Designing a minibinder against a Marinomonas DUF1566 protein

A tryptophan sits on a strand at one end of this binding site, offering a partner its broad aromatic ring. It belongs to our target, a DUF1566 domain-containing protein from Marinomonas. The rest of the site mixes valines, lysines and arginines with a stretch of loops.

The target sequence is: MWTRVVNVIFLGCLGYWSSAYAEQQVNCKPDNLVASTPTTRFILNADATVTDLKTRLMWKQCPEGLSGDSCSEGSVDTAFWDVFLRSIEILNSGEGFAGFNDWRMPNVKELRSIIEAQCYRPAVNLAVFPNTPIVSFFTSTPVKDVFRDNIWTVEFIHGRVEAKRLNFSASLRLVRNVDAE

The starting design, a helical minibinder of 73 residues, is: MERDEAIQLVVDYVSGDAPPNFKERASEIYRAIVDGDEDPDDIDFLIEDVLIFAARFGPKPDVARELLERLRE

The two are predicted to dock like this:
Amino acid sequence: MWTRVVNVIFLGCLGYWSSAYAEQQVNCKPDNLVASTPTTRFILNADATVTDLKTRLMWKQCPEGLSGDSCSEGSVDTAFWDVFLRSIEILNSGEGFAGFNDWRMPNVKELRSIIEAQCYRPAVNLAVFPNTPIVSFFTSTPVKDVFRDNIWTVEFIHGRVEAKRLNFSASLRLVRNVDAE
Amino acid sequence: MERDEAIQLVVDYVSGDAPPNFKERASEIYRAIVDGDEDPDDIDFLIEDVLIFAARFGPKPDVARELLERLRE
């Protein structure tokens, strides 16, 4: 819950109105850049998924290994790229998550779409994706190089795209397409 | 933005008063561009990364922001 809370003073104020400032994400440059992932772009669903109204993607809110309210339970998974691909196949062939069985690794364009240009350490809107670790995350996008098996990653210190070999260990956030209406 | 204009922005920030880690990052991107092995779409990501970093931390954030908007048109 990383939103600024406006003090609301009405005659006969209701007790549920918060007068405390919400914690603001501190590693941001709001005077330099407009927020690219404002919280209003997203619907935080009750099933620990996040619907992105701009891209029509649905994200698993917590990175793999984390769970619970504000992603505060567990510890972030770190693994090789192919290990995560197998774990996704297992997830989808089993119970799935939130009633869906079509989860996948994001491509580089999709993962970059949740980078918050204003912010760093991590380069994500923490009100939408709480407790995101300051690490690299895999994408499914290969680096075009006929001599090397590299994959694009996004590191969440600054939101930079980096080429990594497949023996690199990183983290994973799952995505799926929102069903067509 | 034309690619040549974005490349020149990277060169200018590498040569100017950019923070030390910006110069290192921009130099990596510039070398990738001039080596010619990268997919053109991949180079767009790299240019955007430099422009975003420059807008956050560089000496001319208004210029970097304007060029980023032009690249995305």

All structures here are computed, and the effect of each change is inferred from a prediction of the interface rather than measured. The binder meets the target mainly through its third helix. Changes are always made in the binder, and each variant is compared with the reference, the best design up to that point.

For binding to the target, Phe53 to Leu is predicted to be neutral. On the third helix, Phe53 rests against the target's His158, and leucine does the same, so this contact seems not to need an aromatic ring. The starting design remains the reference.

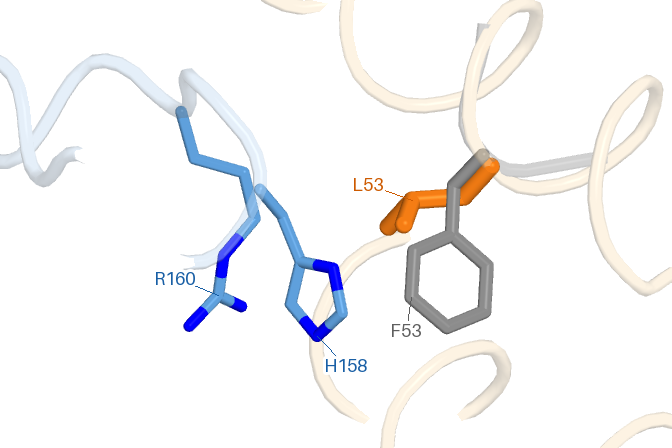
Phe53 to Leu beside the target's His158 and Arg160, with the old side chain gray, the new one orange and target residues blue. Only one of the repeated predictions is pictured each time, with dashes for its possible hydrogen bonds; the text follows the consensus of the predictions, so the two can differ.

With Phe57 to Tyr, predicted affinity drops sharply. Phe57, near the end of the third helix, lies against the target's Lys29, Tyr120 and His158. Tyrosine adds only a hydroxyl, yet the complex can no longer be modelled with confidence. There may be no room for that group, though we have no reliable structure to check. Phe57 stays.

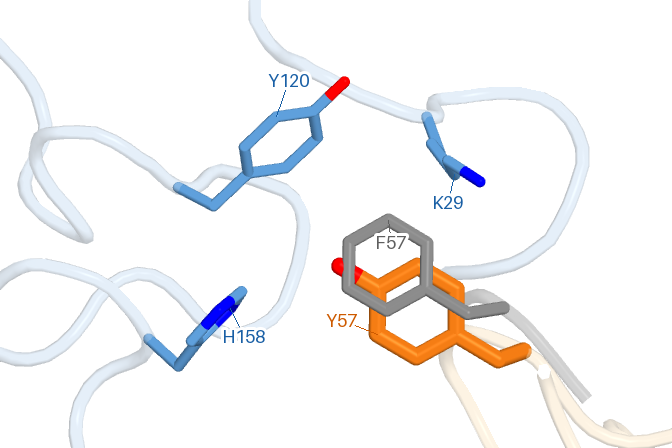
Phe57 to Tyr, with the target's Lys29, Tyr120 and His158.

Applied to the reference, Phe45 to Met is predicted to favor binding. Phe45, on the third helix, covers the target's Val108, Lys109, Arg112 and Val161. Methionine gives up Lys109 but reaches Trp152, and its flexible, nonpolar chain plausibly fits this surface better than a rigid ring. This variant becomes the reference.

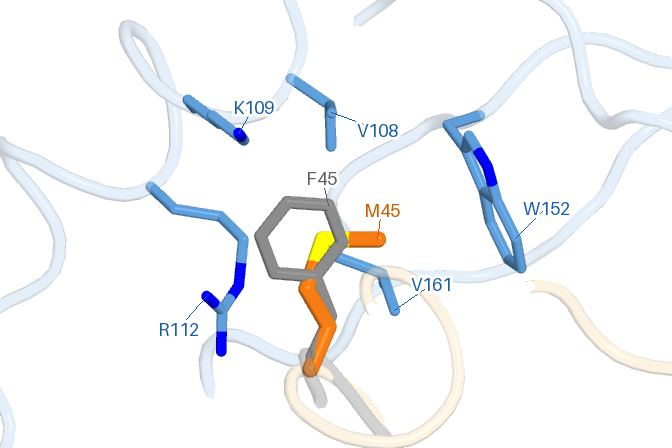
Phe45 to Met among the target's Val108, Lys109, Arg112, Trp152 and Val161.

The Asn21 to Asp variant is modelled as binding about as well as the reference. Asn21, on the second helix, has no lasting contact with the target. Aspartate only grazes the target's His158 and Arg160, probably too lightly for its charge to matter. The reference is unchanged.

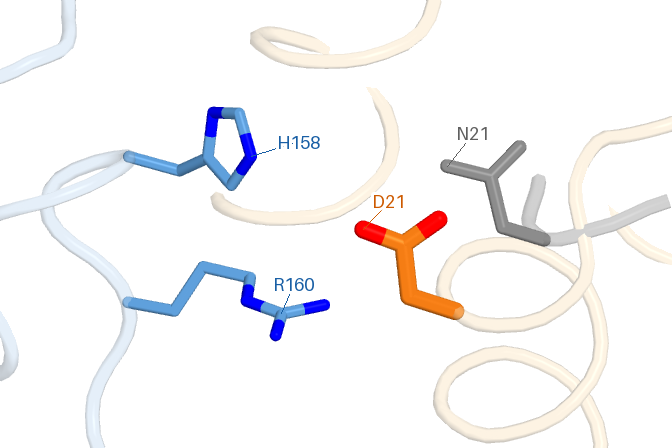
Asn21 to Asp near the target's His158 and Arg160.

Combine Met45 to Tyr with Ala55 to Thr, and predicted binding is greatly diminished. Tyrosine trades the target's Trp152 for Lys109, restoring the contacts that phenylalanine made. Further along the helix, threonine keeps alanine's backbone hydrogen bond to the target's Asn32 and its contact with Leu33, while also leaning on Asn32. These modest shifts do not explain so large a loss, and neither change can be blamed alone. Both are dropped.

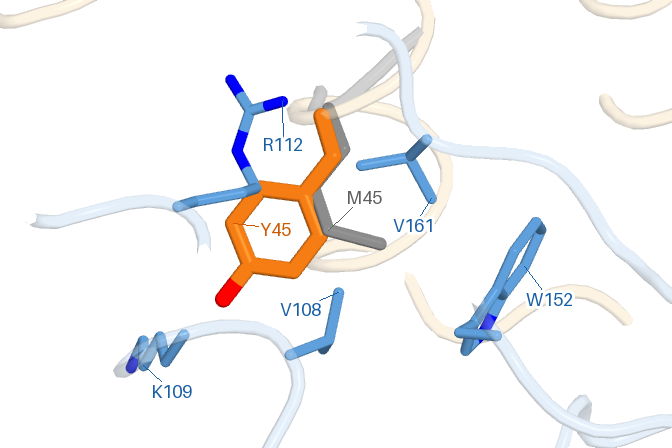
Met45 to Tyr, with the target's Val108, Lys109, Arg112, Trp152 and Val161.

Ile52 to Glu together with Phe53 to Val reads as a large loss in predicted affinity. In the reference, Ile52 sits against the target's Ala117, and Phe53 against His158 and Arg160. The variant yields no trustworthy arrangement of the complex. Placing a charge against alanine could be costly, as could shortening residue 53 to a valine, which suits helices poorly. Neither change is kept.

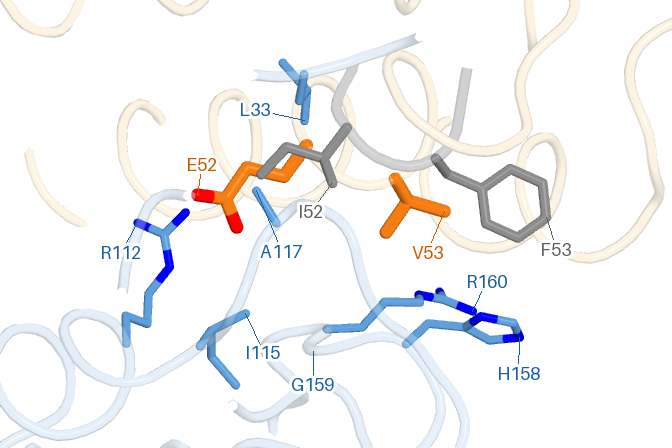
Ile52 to Glu and Phe53 to Val, with target residues including Ala117, His158 and Arg160.

The pair Asp42 to Ile and Leu68 to Tyr is predicted to be beneficial. Early in the third helix, Asp42 touches the target's Trp152, whereas isoleucine engages both Trp152 and Val108. On the fourth helix, tyrosine settles against the target's Leu33, which leucine only brushed. Meanwhile the binder's Glu38 picks up the target's Trp152 and Lys144, and its Asp39 loses a salt bridge to Lys144. Added nonpolar contact is a plausible cause, though this variant cannot divide the credit. It becomes the reference.

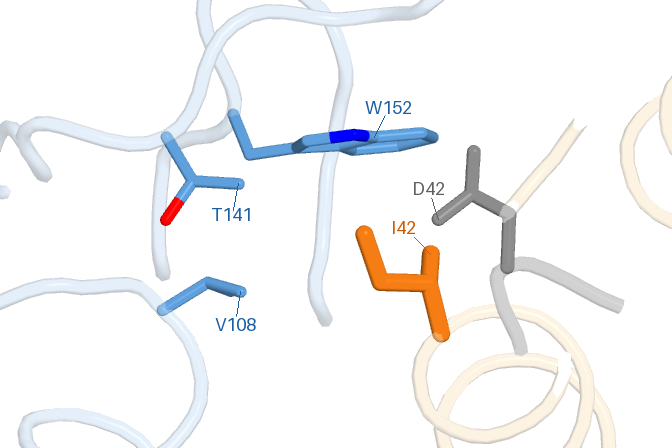
Asp42 to Ile beside the target's Val108, Thr141 and Trp152.

With Asn21 to Asp, Leu46 to Gln and Phe53 to Glu together, predicted affinity goes up. Glutamate keeps phenylalanine's contacts with the target's His158 and Arg160 and adds a salt bridge to Arg160. Gln46, on the third helix, largely withdraws from the target's Trp152 and Val161, where leucine had packed, and residue 21 still only skims Arg160. The new charge pair is an attractive explanation, but it is not tested alone. All three changes enter the reference.

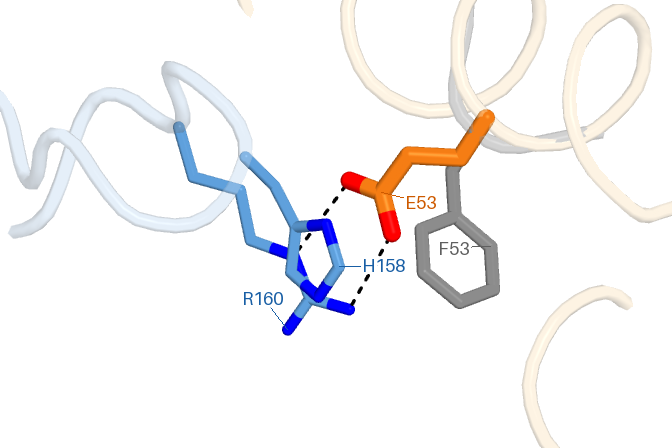
Phe53 to Glu, with the target's His158 and Arg160.

Making Glu48 to Asn and Glu53 to His is predicted to disfavor binding. Glu48, on the third helix, forms a salt bridge with the target's Arg112, which the shorter, neutral asparagine hardly reaches. His53 stays against the target's His158 but lets go of Arg160. Both arginines lose an acidic partner, which likely accounts for the decline, in unknown shares. The glutamates stay.

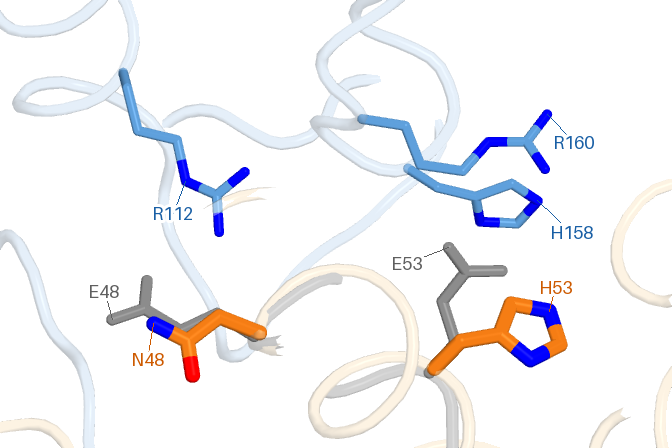
Glu48 to Asn and Glu53 to His, with the target's Arg112, His158 and Arg160.

The variant carrying Arg25 to Gln, Asp41 to Glu and Ile52 to Phe is modelled as a much weaker binder than the reference. On the second helix, Gln25 removes a positive charge near the target's Arg160 and hydrogen bonds to the backbone of Val161. Glu41 preserves aspartate's salt bridge to the target's Lys109, and Phe52 still meets Ala117. Little of this looks harmful. The bulkier ring might disturb its neighbors, since the binder's Arg56 loses its hold on the target's Glu116 and Tyr120, but that is conjecture. The variant is set aside.

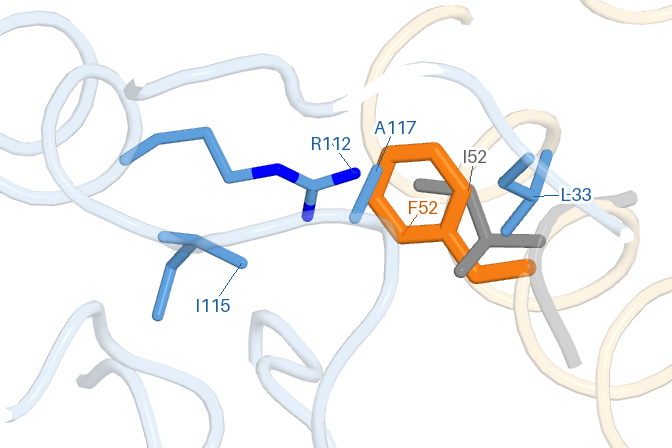
Ile52 to Phe among the target's Leu33, Arg112, Ile115 and Ala117.

With Ile42 to Glu, predicted binding is diminished. Glutamate hydrogen bonds to the target's Trp152 and the backbone of Lys144, but abandons Val108, and the binder's Asp41 loses its salt bridge to Lys109. New hydrogen bonds need not be a net gain, because polar groups must shed water to form them. Ile42 stays.

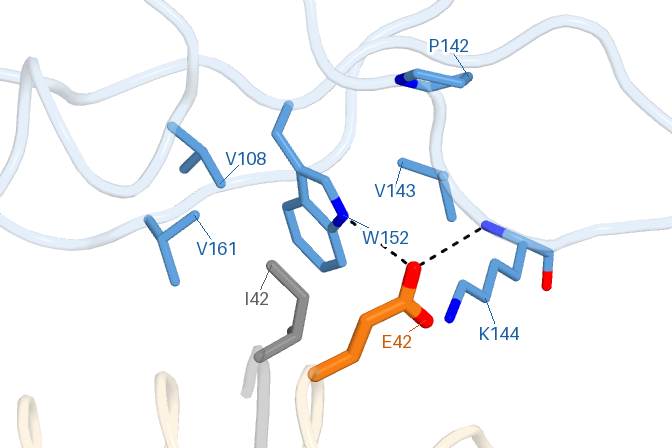
Ile42 to Glu, with target residues including Val108, Lys144 and Trp152.

Reverting Tyr68 to Leu probably costs affinity, by the prediction. Leucine makes only glancing contact with the target's Leu33, where the longer tyrosine packs against it. This isolates one half of the earlier pair and suggests that the ring contributes in its own right. Tyr68 is retained.

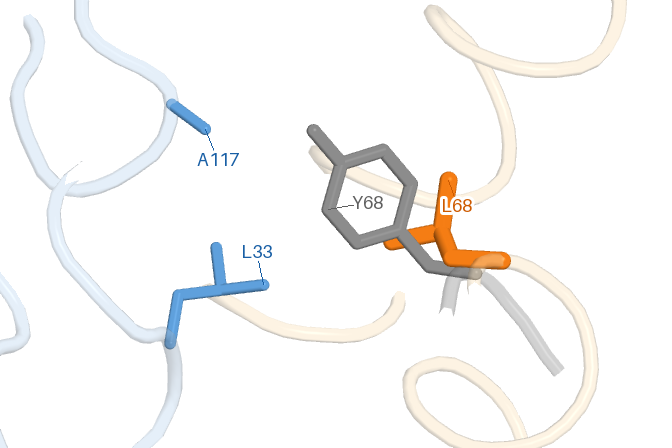
Tyr68 to Leu near the target's Leu33 and Ala117.

Taken together, Arg25 to Tyr, Asp41 to Phe and Ile42 to Asp are predicted to be detrimental. Tyr25 lies against the target's Arg160 without arginine's like charge. However, Phe41 has no stable partner in place of the salt bridge to the target's Lys109, and Asp42 keeps Trp152 but loses Val108. Either loss could outweigh any relief at position 25. None is carried forward.

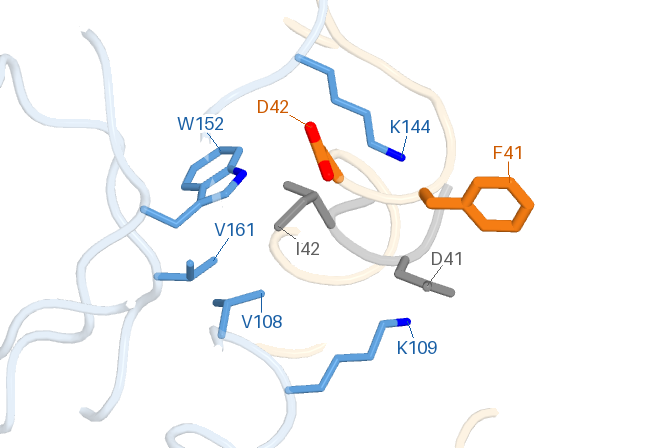
Asp41 to Phe and Ile42 to Asp, with target residues including Val108, Lys109 and Trp152.

With Asp41 to Glu, Glu48 to Arg and Arg56 to Tyr, predicted affinity falls steeply. Glu41 still pairs with the target's Lys109, but Arg48 replaces the salt bridge to Arg112 with a like charge that scarcely touches it. Arg56, late in the third helix, hydrogen bonds to the target's backbone at Glu116, Ala117, Cys119 and His158. Tyrosine finds new packing nearby but keeps only the bond to Ala117, being unable to mimic arginine's spread of hydrogen bond donors. Positions 48 and 56 are both plausible causes, and the reference stands.

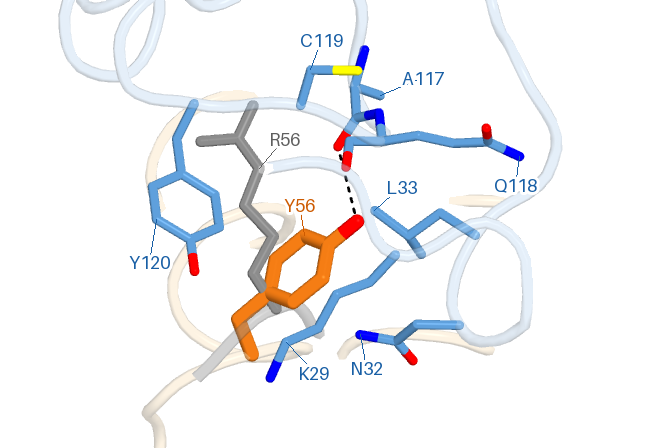
Arg56 to Tyr, with target residues including Lys29, Ala117, Cys119 and Tyr120.

On its own, Ile42 to Asp is predicted to disfavor binding. Aspartate touches the target's Trp152 but not Val108. The binder's Asp39 regains its salt bridge to the target's Lys144, while its Asp41 loses the one to Lys109. Both acids tried at position 42 thus fare worse than isoleucine, suggesting a preference for nonpolar contact. Ile42 remains.

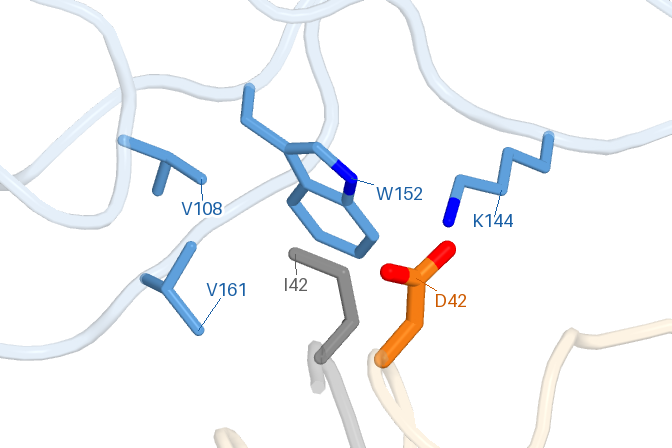
Ile42 to Asp beside the target's Val108, Lys144, Trp152 and Val161.

The Glu38 to Asp variant is modelled as a weaker binder than the reference. From the loop before the third helix, Glu38 reaches the target's Trp152. Aspartate has the same charge but is one methylene shorter and makes no sustained contact, so reach seems to be what matters. Glu38 is kept.

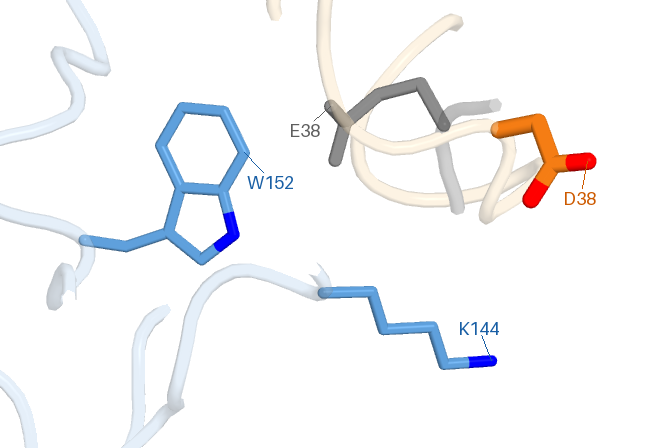
Glu38 to Asp near the target's Lys144 and Trp152.

With Met45 to Arg, predicted binding is severely diminished. Methionine now lies across the target's Val108, Lys109 and Arg112. Arginine retains only Arg112, setting positive charge against positive charge, and the binder's Asp41 loses its salt bridge to Lys109. Repulsion and lost packing probably both contribute. Met45 stays.

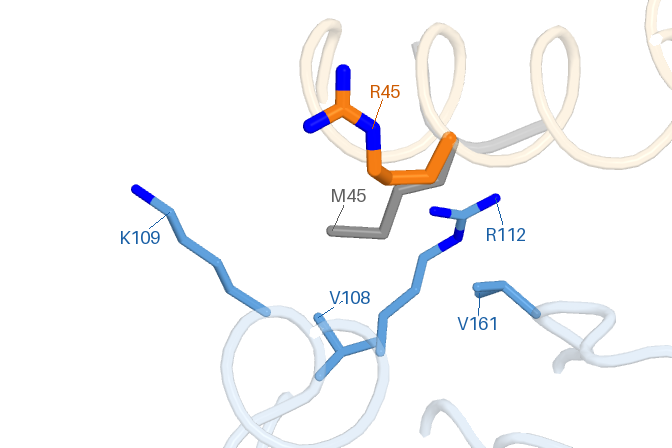
Met45 to Arg among the target's Val108, Lys109, Arg112 and Val161.

The best design overall carries Asn21 to Asp, Asp42 to Ile, Phe45 to Met, Leu46 to Gln, Phe53 to Glu and Leu68 to Tyr. It is predicted to bind far better than the starting design, with a confidently modelled interface.

Its sequence is: MERDEAIQLVVDYVSGDAPPDFKERASEIYRAIVDGDEDPDIIDMQIEDVLIEAARFGPKPDVARELYERLRE

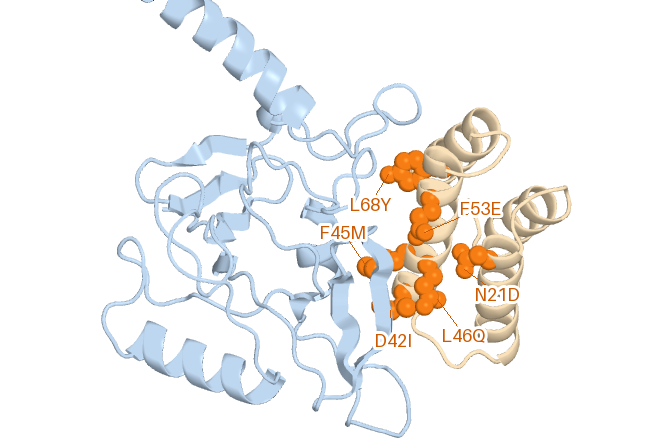
The final complex, with the target pale blue, the binder pale orange and the side chains that differ from the start as orange spheres.

What does this target want from a binder? The predictions favor nonpolar side chains over its Val108 and Trp152 patch, with isoleucine at binder position 42 and flexible methionine at 45. They also favor reach at the edges, where the binder's Glu38 meets the target's Trp152 and its Tyr68 meets Leu33.

The favored design answers the target's positive charges with acids: Asp41 for Lys109, Glu48 and Asp49 for Arg112, and Glu53 for Arg160. It keeps the binder's Ile52 against the target's Ala117, and its Arg56 bonded to the backbone of the target's loops. Support for these positions is less direct, coming from combined changes or, for Asp49, from contacts alone. The predictions argue against acids at 42, arginine at 45, a shorter side chain at 38 or 68, and even one added hydroxyl on the binder's Phe57.